# Side-chain replacements in a minibinder against a bacterial DUF4298 protein

The target is a bacterial DUF4298 domain-containing protein.

Target sequence: MKATLTIEEFPIIRDALKREMALLEAKLQLIKEEVNGFEKRFNMSSSKFIQDFEQGILGDDQAFFEWWGLVRGAIKLEEKMSKIKAVLSS

Starting minibinder: SKEEAIEALKNFLESIVERGQPAFLIVIEGVEEDEEFAEEFKKGLAKLAKSESLPEEQREALEEVVRVLGPEEIREALRRARERIRRR

Modelled complex:
């Protein structure tokens, strides 16, 4: 790849990244729906939940482990999506 | 043994997906792909293993998982769990 080339010059790669982005967006939406369910169930925002859970001031209910895993998973997806967006915009 | 701990972890993860949330498969994938997340996940399991809301037998199984499996072995167990779930 030449140093001056952009992703627009490699349509096979660009299209693969766009398909991956669409998949990640769908996965993120599924996680967010489940997270919203936990937020309603416990009447607490996920940002406050994560702060309190990781500080150890909440109980250790299995539901909290599941909620925590989903929130952390969403963060990891968003990080990956940000990297792909940066490549697609270069 | 490590093999018994791996099987216990797989059974635990399958139960989460089957009972509550297929979206938890996405968490499993994230842990497989990211060593930092695998380390965090092990800490989450350790915290859960101390939970009084779990049956004693399940708590003991999770304590053993945390004691004998490192993050790389946890990632492998999660990969096997995801493959087993997908066969259904």
């Amino acid at each position: 790849m030449k140093a001056t080339l952009t992703i627009e010059e490699f349509p096979i790669i660009r299209d693969a990244l766009k398909r991956e982005m669409a998949l990640l967006e769908a996965k993120l939406q599924l996680i967010k729906e489940e997270v919203n369910g936990f937020e309603k169930r416990f009447n607490m925002s996920s940002s406050k939940f994560i702060q309190d859970f990781e500080q150890g001031i909440l109980g250790d209910d299995q539901a909290f482990f599941e909620w925590w895993g989903l929130v952390r998973g969403a963060i990891k997806l968003e990080e990956k999506m940000s990297k792909i967006k940066a490549v697609l915009s270069s | 043994s490590k093999e018994e701990a791996i099987e216990a972890l797989k059974n635990f993860l399958e139960s989460i997906v089957e009972r509550g949330q297929p979206a938890f498969l996405i968490v499993i994938e994230g842990v497989e792909e990211d060593e930092e997340f695998a380390e965090e996940f092990k800490k989450g399991l350790a915290k859960l293993a101390k939970s009084e809301s779990l049956p004693e037998e399940q708590r003991e199984a999770l304590e053993e998982v945390v004691r004998v499996l490192g993050p790389e072995e946890i990632r492998e167990a999660l990969r096997r769990a995801r493959e087993r779930i997908r066969r259904r």

All structures and changes in binding described here come from a computational model's assessment of predicted interfaces, and none is measured.

## Around target Phe65

The first variant of the binder, Glu33→Gln + Phe41→Gln, is predicted to be strongly deleterious. In the starting design, Glu33 in helix 2 forms a salt bridge with target Lys80, and Phe41 in helix 3 rests against target Phe65. The variant cannot be placed reliably on the target, so its contacts are unknown. Exchanging an aromatic ring for a polar amide is a plausible cause, but the two replacements are not separated.

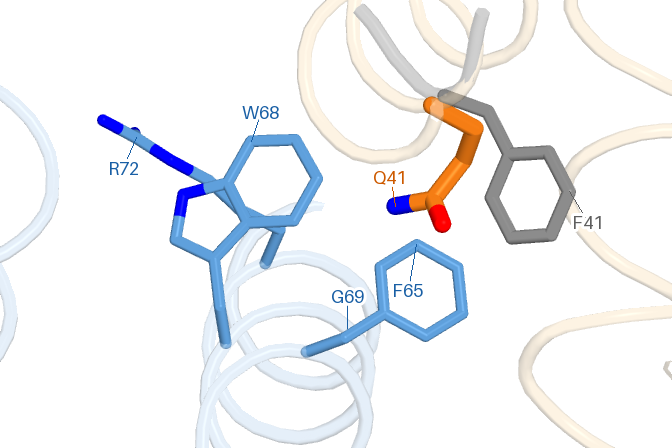
Phe41→Gln near target Phe65, Trp68, Gly69 and Arg72, with the old side chain gray, the new one orange and target residues blue. Here and below, any dashes link polar atoms that lie close in one sampled model; the text goes by what most predictions agree on, which may be fewer bonds.

With Glu29→Leu + Leu45→Phe, predicted binding is much weaker. Leucine cannot reproduce the salt bridge from helix 2 to target Lys27 and only grazes that residue. In helix 3, Phe45 meets target Phe65 as the leucine did, adding bulk without finding a new partner.

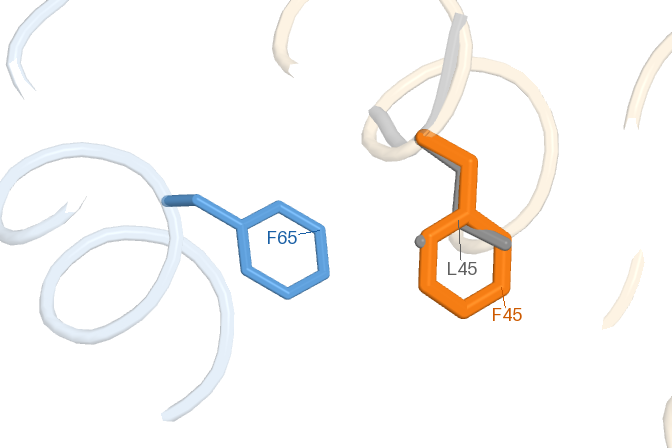
Leu45→Phe beside target Phe65.

Phe41→Tyr + Leu48→Phe is also predicted to be highly deleterious. Both helix 3 positions still reach target Phe65, and position 48 retains target Gln62. Elsewhere some contacts form, while binder Ala23, Glu40 and Lys47 lose their packing with target Ile31, Trp68 and Asp60, respectively. The larger side chains may change how the binder sits.

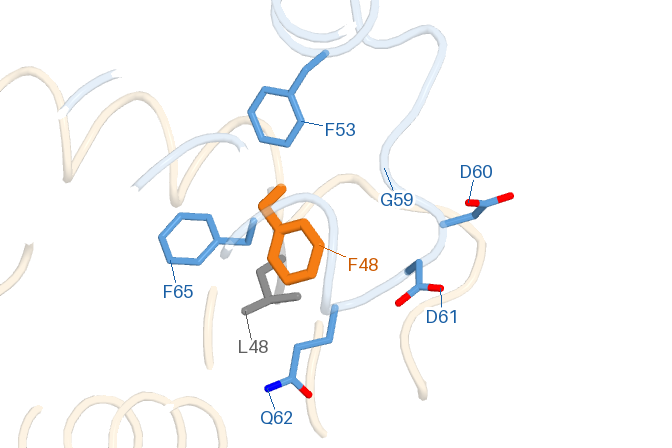
Leu48→Phe with target Phe53, Asp60, Gln62 and Phe65.

## The target's Asp60 loop and adjoining helices

Predicted binding is weaker for Ile16→Lys + Ser51→Asn. Lys16 in helix 1 adds a salt bridge to the existing contact with target Glu66, and the loop residue Asn51 moves a backbone hydrogen bond from target Asp60 to Asp61. Binder Lys47, however, loses its salt bridge to Asp60, so the new charge pair may merely stand in for an old one. The starting design remains the current lead.

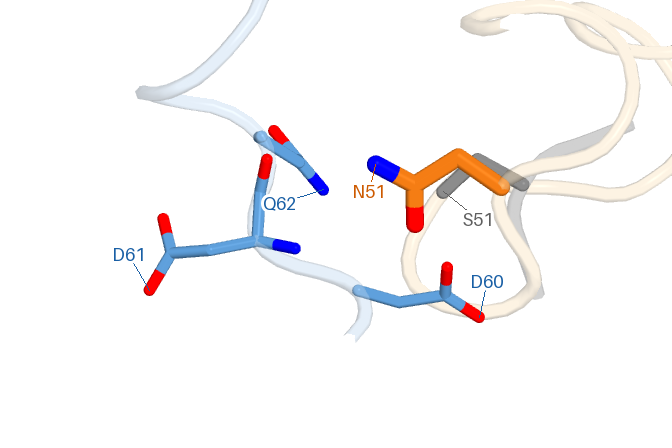
Ser51→Asn beside target Asp60, Asp61 and Gln62.

Gly44→Gln + Lys47→Arg, both in helix 3, is predicted to be beneficial. Glycine scarcely reaches target Phe65 and Trp68, whereas glutamine lies against both and against target Phe53. Arg47 preserves the lysine's packing and Asp60 salt bridge, and adds a hydrogen bond to the Phe53 backbone. Binder Phe37 and Phe41 now also meet Trp68, although binder Glu40 loses its salt bridge to target Arg72. Filling a gap among aromatic rings and adding hydrogen-bond donors could each contribute. Both replacements enter the current lead.

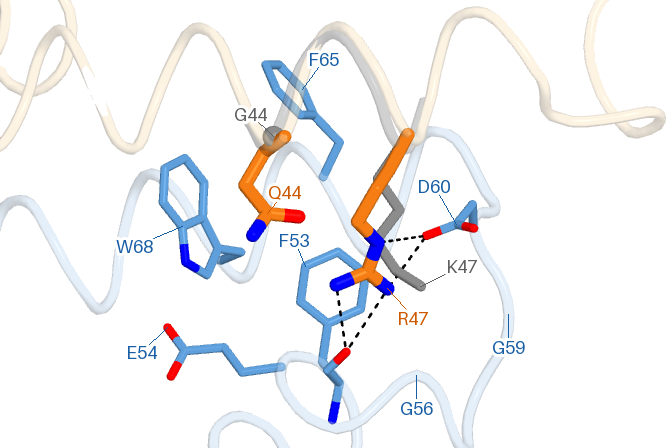
Gly44→Gln + Lys47→Arg among target Phe53, Asp60, Phe65 and Trp68.

Against this lead, Ile16→Val + Glu33→Leu gives much weaker predicted binding. Ile16 now spans target Phe65 and Glu66, but the shorter valine reaches only Glu66. Leu33 gives up the salt bridge to target Lys80 and finds no lasting contact, probably leaving a hydrophobic group exposed to water.

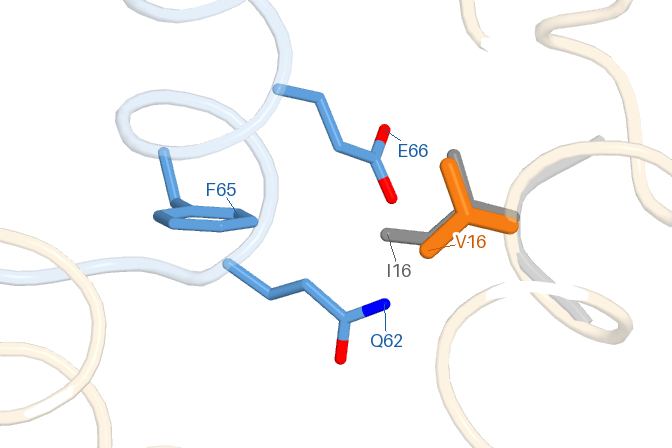
Ile16→Val near target Gln62, Phe65 and Glu66.

The variant Phe24→Met + Leu48→Tyr is predicted to be deleterious. In helix 2, Phe24 covers target Glu66, Gly69 and Leu70, of which methionine retains only Glu66. A flat ring probably suits the shallow surface at a glycine better than a flexible chain does. Tyr48 keeps target Gln62 and Phe65, but binder Phe12 loses Gln62, and binder Glu40 approaches the like charge of target Glu54.

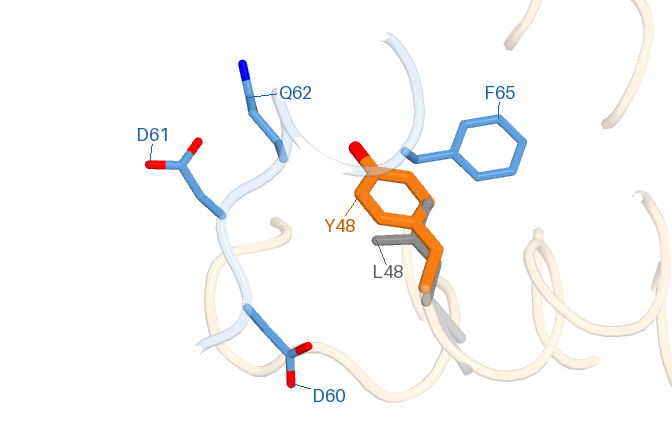
Leu48→Tyr with target Asp60, Asp61, Gln62 and Phe65.

Arg47→Leu + Ser53→Asn likewise weakens predicted binding. Short and uncharged, Leu47 loses the arginine's packing, hydrogen bond and salt bridge at target Phe53 and Asp60. The loop residue Asn53 stays as peripheral as the serine, which points to position 47 as the likelier cause. The salt bridge from binder Glu40 to target Arg72 returns, apparently without compensating.

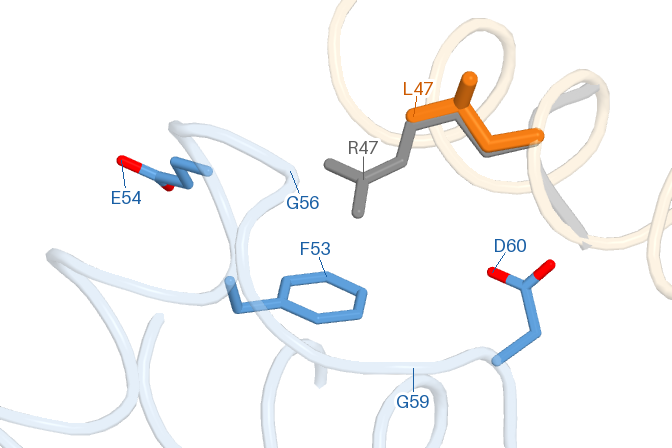
Arg47→Leu near target Phe53, Glu54 and Asp60.

## Binder helices 2 and 3 and their flanking residues

A large loss of binding is predicted for Glu33→Trp + Glu36→Tyr. The glutamates pair with target Lys80 and Lys76, respectively, and neither aromatic residue establishes a persistent contact in their place. Although rings can interact favorably with lysine, this edge of the interface seems better served by acidic or polar side chains.

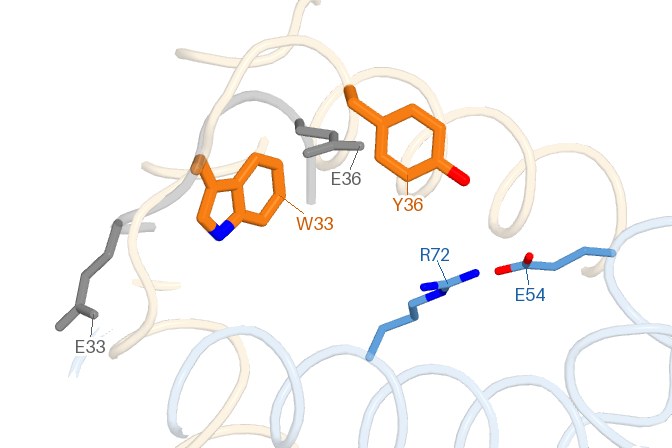
Glu33→Trp + Glu36→Tyr with target Glu54 and Arg72, the old binder superimposed on the new pose.

Ile26→Met + Glu33→Ile is predicted to be strongly deleterious as well. Ile26 in helix 2 contacts target Lys27, Leu30, Ile31 and Leu77, while methionine keeps only Lys27 and Leu30. Ile33 loses the salt bridge to target Lys80 and makes no consistent contact. Thinner hydrophobic packing and an unpartnered nonpolar residue may both be costly.

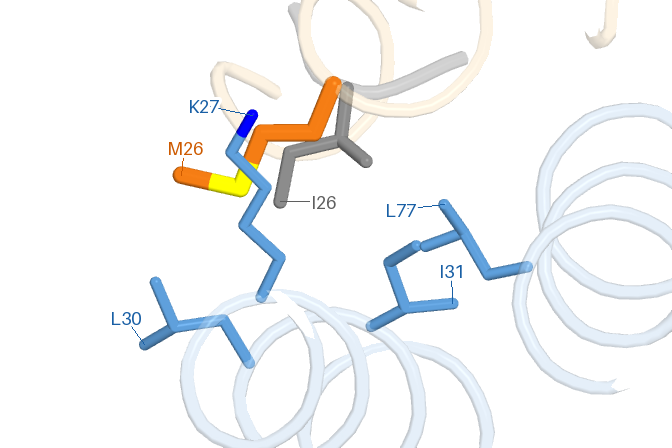
Ile26→Met among target Lys27, Leu30, Ile31 and Leu77.

For Val27→Met + Glu40→Phe, predicted binding is far weaker. Val27 in helix 2 sits against target Gly69 and Leu70, and methionine trades Leu70 for Gly73. In helix 3, Phe40 meets target Trp68 just as the glutamate did. Binder Glu36 loses its salt bridge to target Lys76, and binder Phe37 loses Gly73 and Lys76, suggesting that the added bulk pushes this end of helix 3 away.

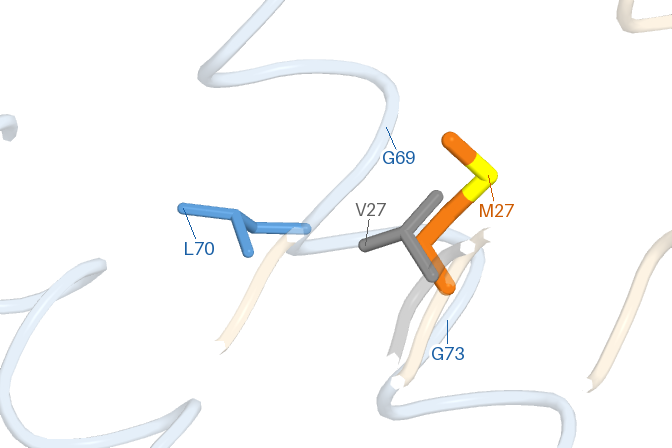
Val27→Met beside target Gly69, Leu70 and Gly73.

Arg47→His + Ser53→Val is predicted to be deleterious. Histidine, shorter than arginine and mostly uncharged, only brushes target Asp60 and loses target Phe53. Val53 gains packing against target Asp60 and Asp61, but binder Ser51 loses its hydrogen bond to the Asp60 backbone. Together with the leucine variant, this suggests that position 47 needs both reach and positive charge.

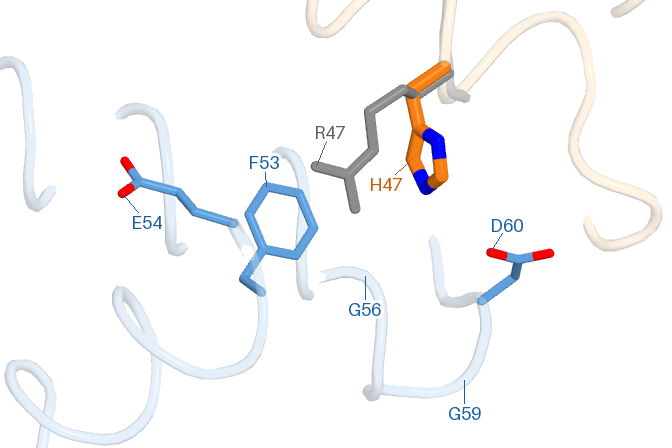
Arg47→His near target Phe53, Glu54 and Asp60.

The helix 2 variant Pro22→Gln + Glu33→Gln is predicted to be neutral, and the current lead is retained. Pro22 has only a marginal contact with target Glu34, and glutamine has no lasting one. Gln33 stays near target Lys80 without a salt bridge. Unless Gln22 compensates, that bridge is dispensable, which implicates Phe41→Gln in the first variant. The losses with leucine, tryptophan and isoleucine at position 33 may then reflect their hydrophobicity or the replacements accompanying them.

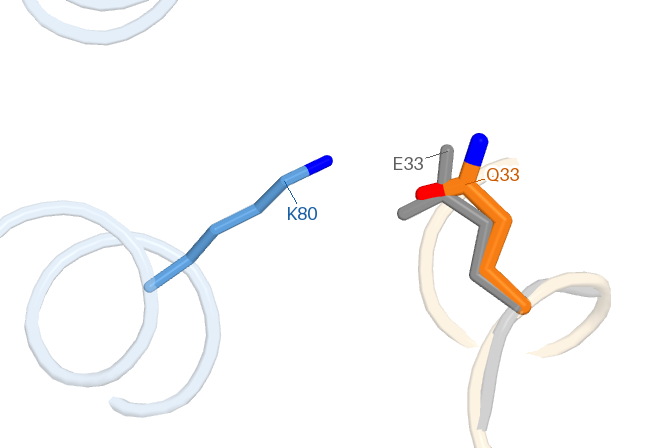
Glu33→Gln beside target Lys80.

Predicted binding is stronger with Ile26→Phe + Gly30→Ile, again both in helix 2. Phe26 keeps target Lys27, Leu30 and Ile31 but gives up Leu77. Ile30, replacing a glycine with no persistent contact, takes over Leu77 and also meets target Gly73 and Lys76. Binder Ser53 gains a hydrogen bond to the target Asp60 backbone. The pair probably buries more nonpolar surface, and removing a glycine may steady the helix, but the individual contributions are unresolved. Both are carried into the current lead.

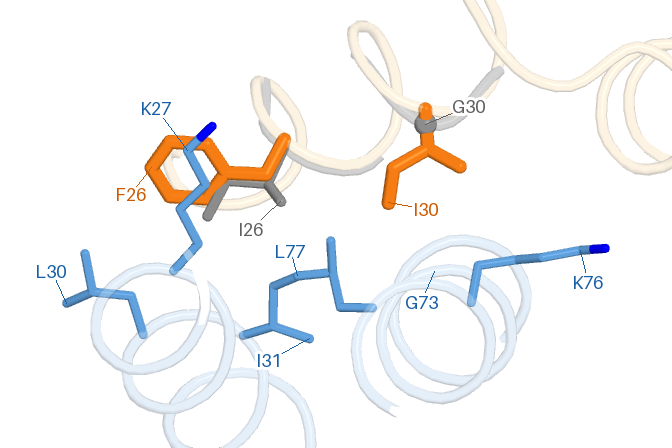
Ile26→Phe + Gly30→Ile with target Lys27, Leu30, Ile31, Gly73, Lys76 and Leu77.

## The binder's phenylalanines

Relative to the updated lead, Ile16→Phe + Phe37→Val is predicted to be highly deleterious. Phe37 in helix 3 extends across target Trp68, Arg72, Gly73 and Lys76, and valine reaches only Lys76. Phe16 keeps target Phe65 and Glu66, but binder Phe12 loses target Gln62, and binder Gln21 loses target Phe38 and Glu66. The uncovered surface at position 37 is the more direct explanation, though crowding at position 16 may add to it.

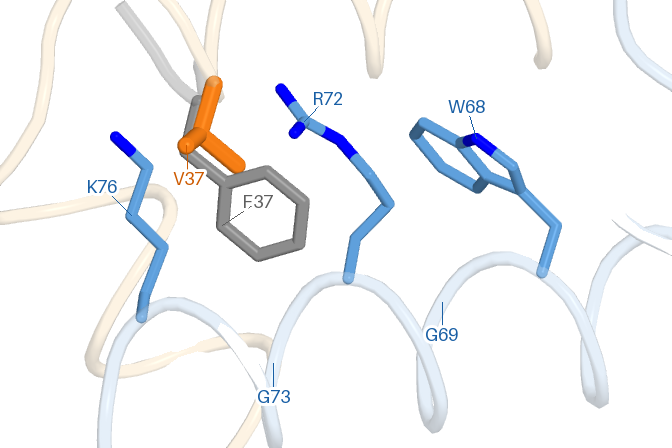
Phe37→Val with target Trp68, Gly69, Arg72, Gly73 and Lys76.

Phe26→Leu + Asp34→Glu lowers predicted binding. Leu26 keeps the ring's partners, target Lys27, Leu30 and Ile31, though binder Ala23 loses Leu30. The loop residue Asp34 lies against target Lys76 and forms a salt bridge with it, while glutamate does neither. Since the charge is unchanged, this pairing appears to depend on side-chain length.

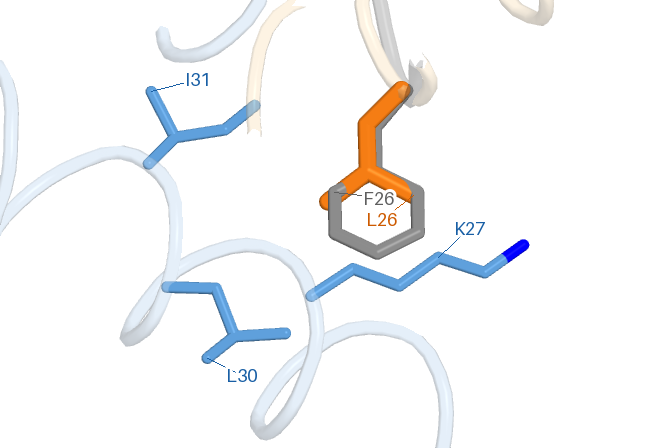
Phe26→Leu beside target Lys27, Leu30 and Ile31.

Much weaker binding is predicted for Phe24→Leu + Leu48→Ile. Leu24 retains target Glu66 and Leu70 but, like methionine, leaves Gly69 uncovered. Ile48 keeps target Gln62 and Phe65, yet binder Phe12 loses Gln62 and binder Phe41 loses target Trp68. The missing ring and the altered branching may both disturb the fit, although the contacts alone do not explain so large a loss.

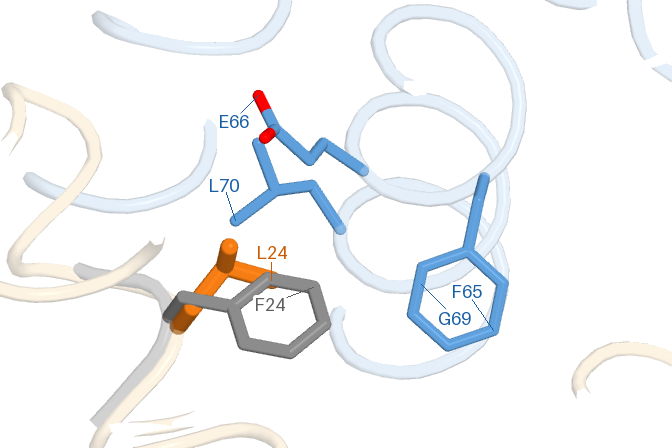
Phe24→Leu with target Phe65, Glu66, Gly69 and Leu70.

Phe41→Val + Leu54→Gln is predicted to be deleterious. Phe41 bridges target Phe65 and Trp68, whereas valine touches only Trp68. In the binder's loop, Gln54 turns a glancing contact with target Gln62 into a hydrogen bond. That probably exposed bond seems insufficient to offset the lost aromatic packing.

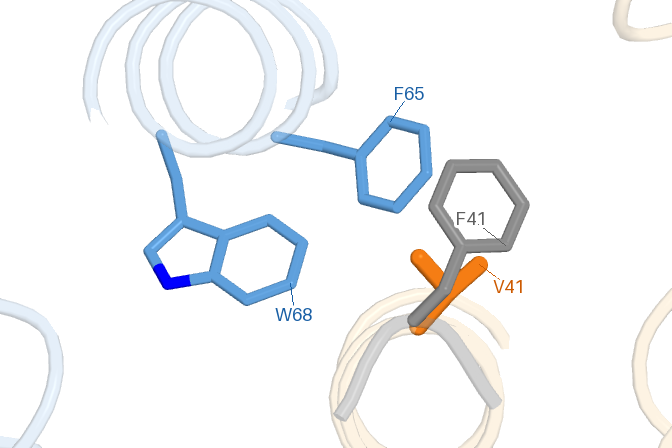
Phe41→Val beside target Phe65 and Trp68.

## The interface as a whole

The best design carries Ile26→Phe + Gly30→Ile + Gly44→Gln + Lys47→Arg. It is predicted to bind much more strongly than the starting design, and its interface is modelled with confidence.

Final minibinder: SKEEAIEALKNFLESIVERGQPAFLFVIEIVEEDEEFAEEFKKQLARLAKSESLPEEQREALEEVVRVLGPEEIREALRRARERIRRR

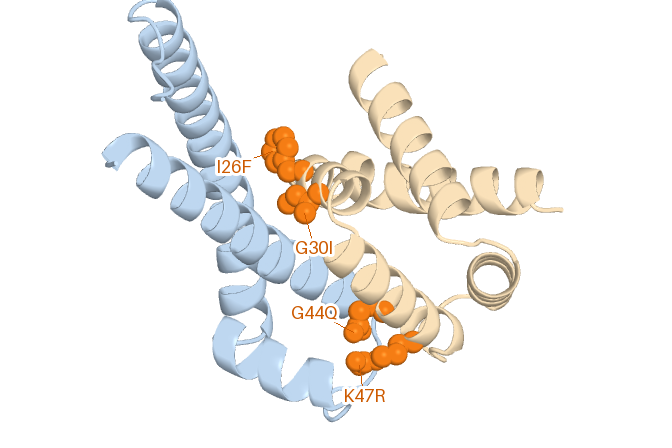
The final complex, with the target pale blue, the binder pale orange and side chains that differ from the start shown as orange spheres.

The predictions favor close, largely nonpolar coverage of the target helix running from Gln62 to Leu77. Because replacements were made in pairs, preferences at single positions remain inferences. On the binder, phenylalanine is favored at position 24 over target Gly69, at 37 over target Gly73, and at 41 between target Phe65 and Trp68. Binder Phe12, Ile16, Leu45 and Leu48 complete the packing around Phe65, and the compact Val27 fits against Gly69 and Leu70. Both predicted gains include a side chain where the binder had glycine: Ile30 facing target Leu77, alongside Phe26 against target Leu30 and Ile31, and Gln44 among the target's aromatic rings, alongside Arg47.

Around this core, the predictions favor complementary charges of suitable length. Binder position 47 suits a long cation that reaches target Asp60 and the Phe53 backbone, while binder Ser51 and Ser53 hydrogen-bond to the Asp60 backbone. Binder Asp34 and Glu36 pair with target Lys76, Glu29 pairs with target Lys27, and position 33 accepts glutamate or glutamine.

The predictions disfavor smaller or non-aromatic side chains in place of the contacting phenylalanines, extra bulk at binder positions 27, 41, 45 and 48, and hydrophobic residues at the polar positions 29, 33, 36, 40 and 47. They also give little reason to accept a new hydrogen bond or salt bridge at the cost of established contacts.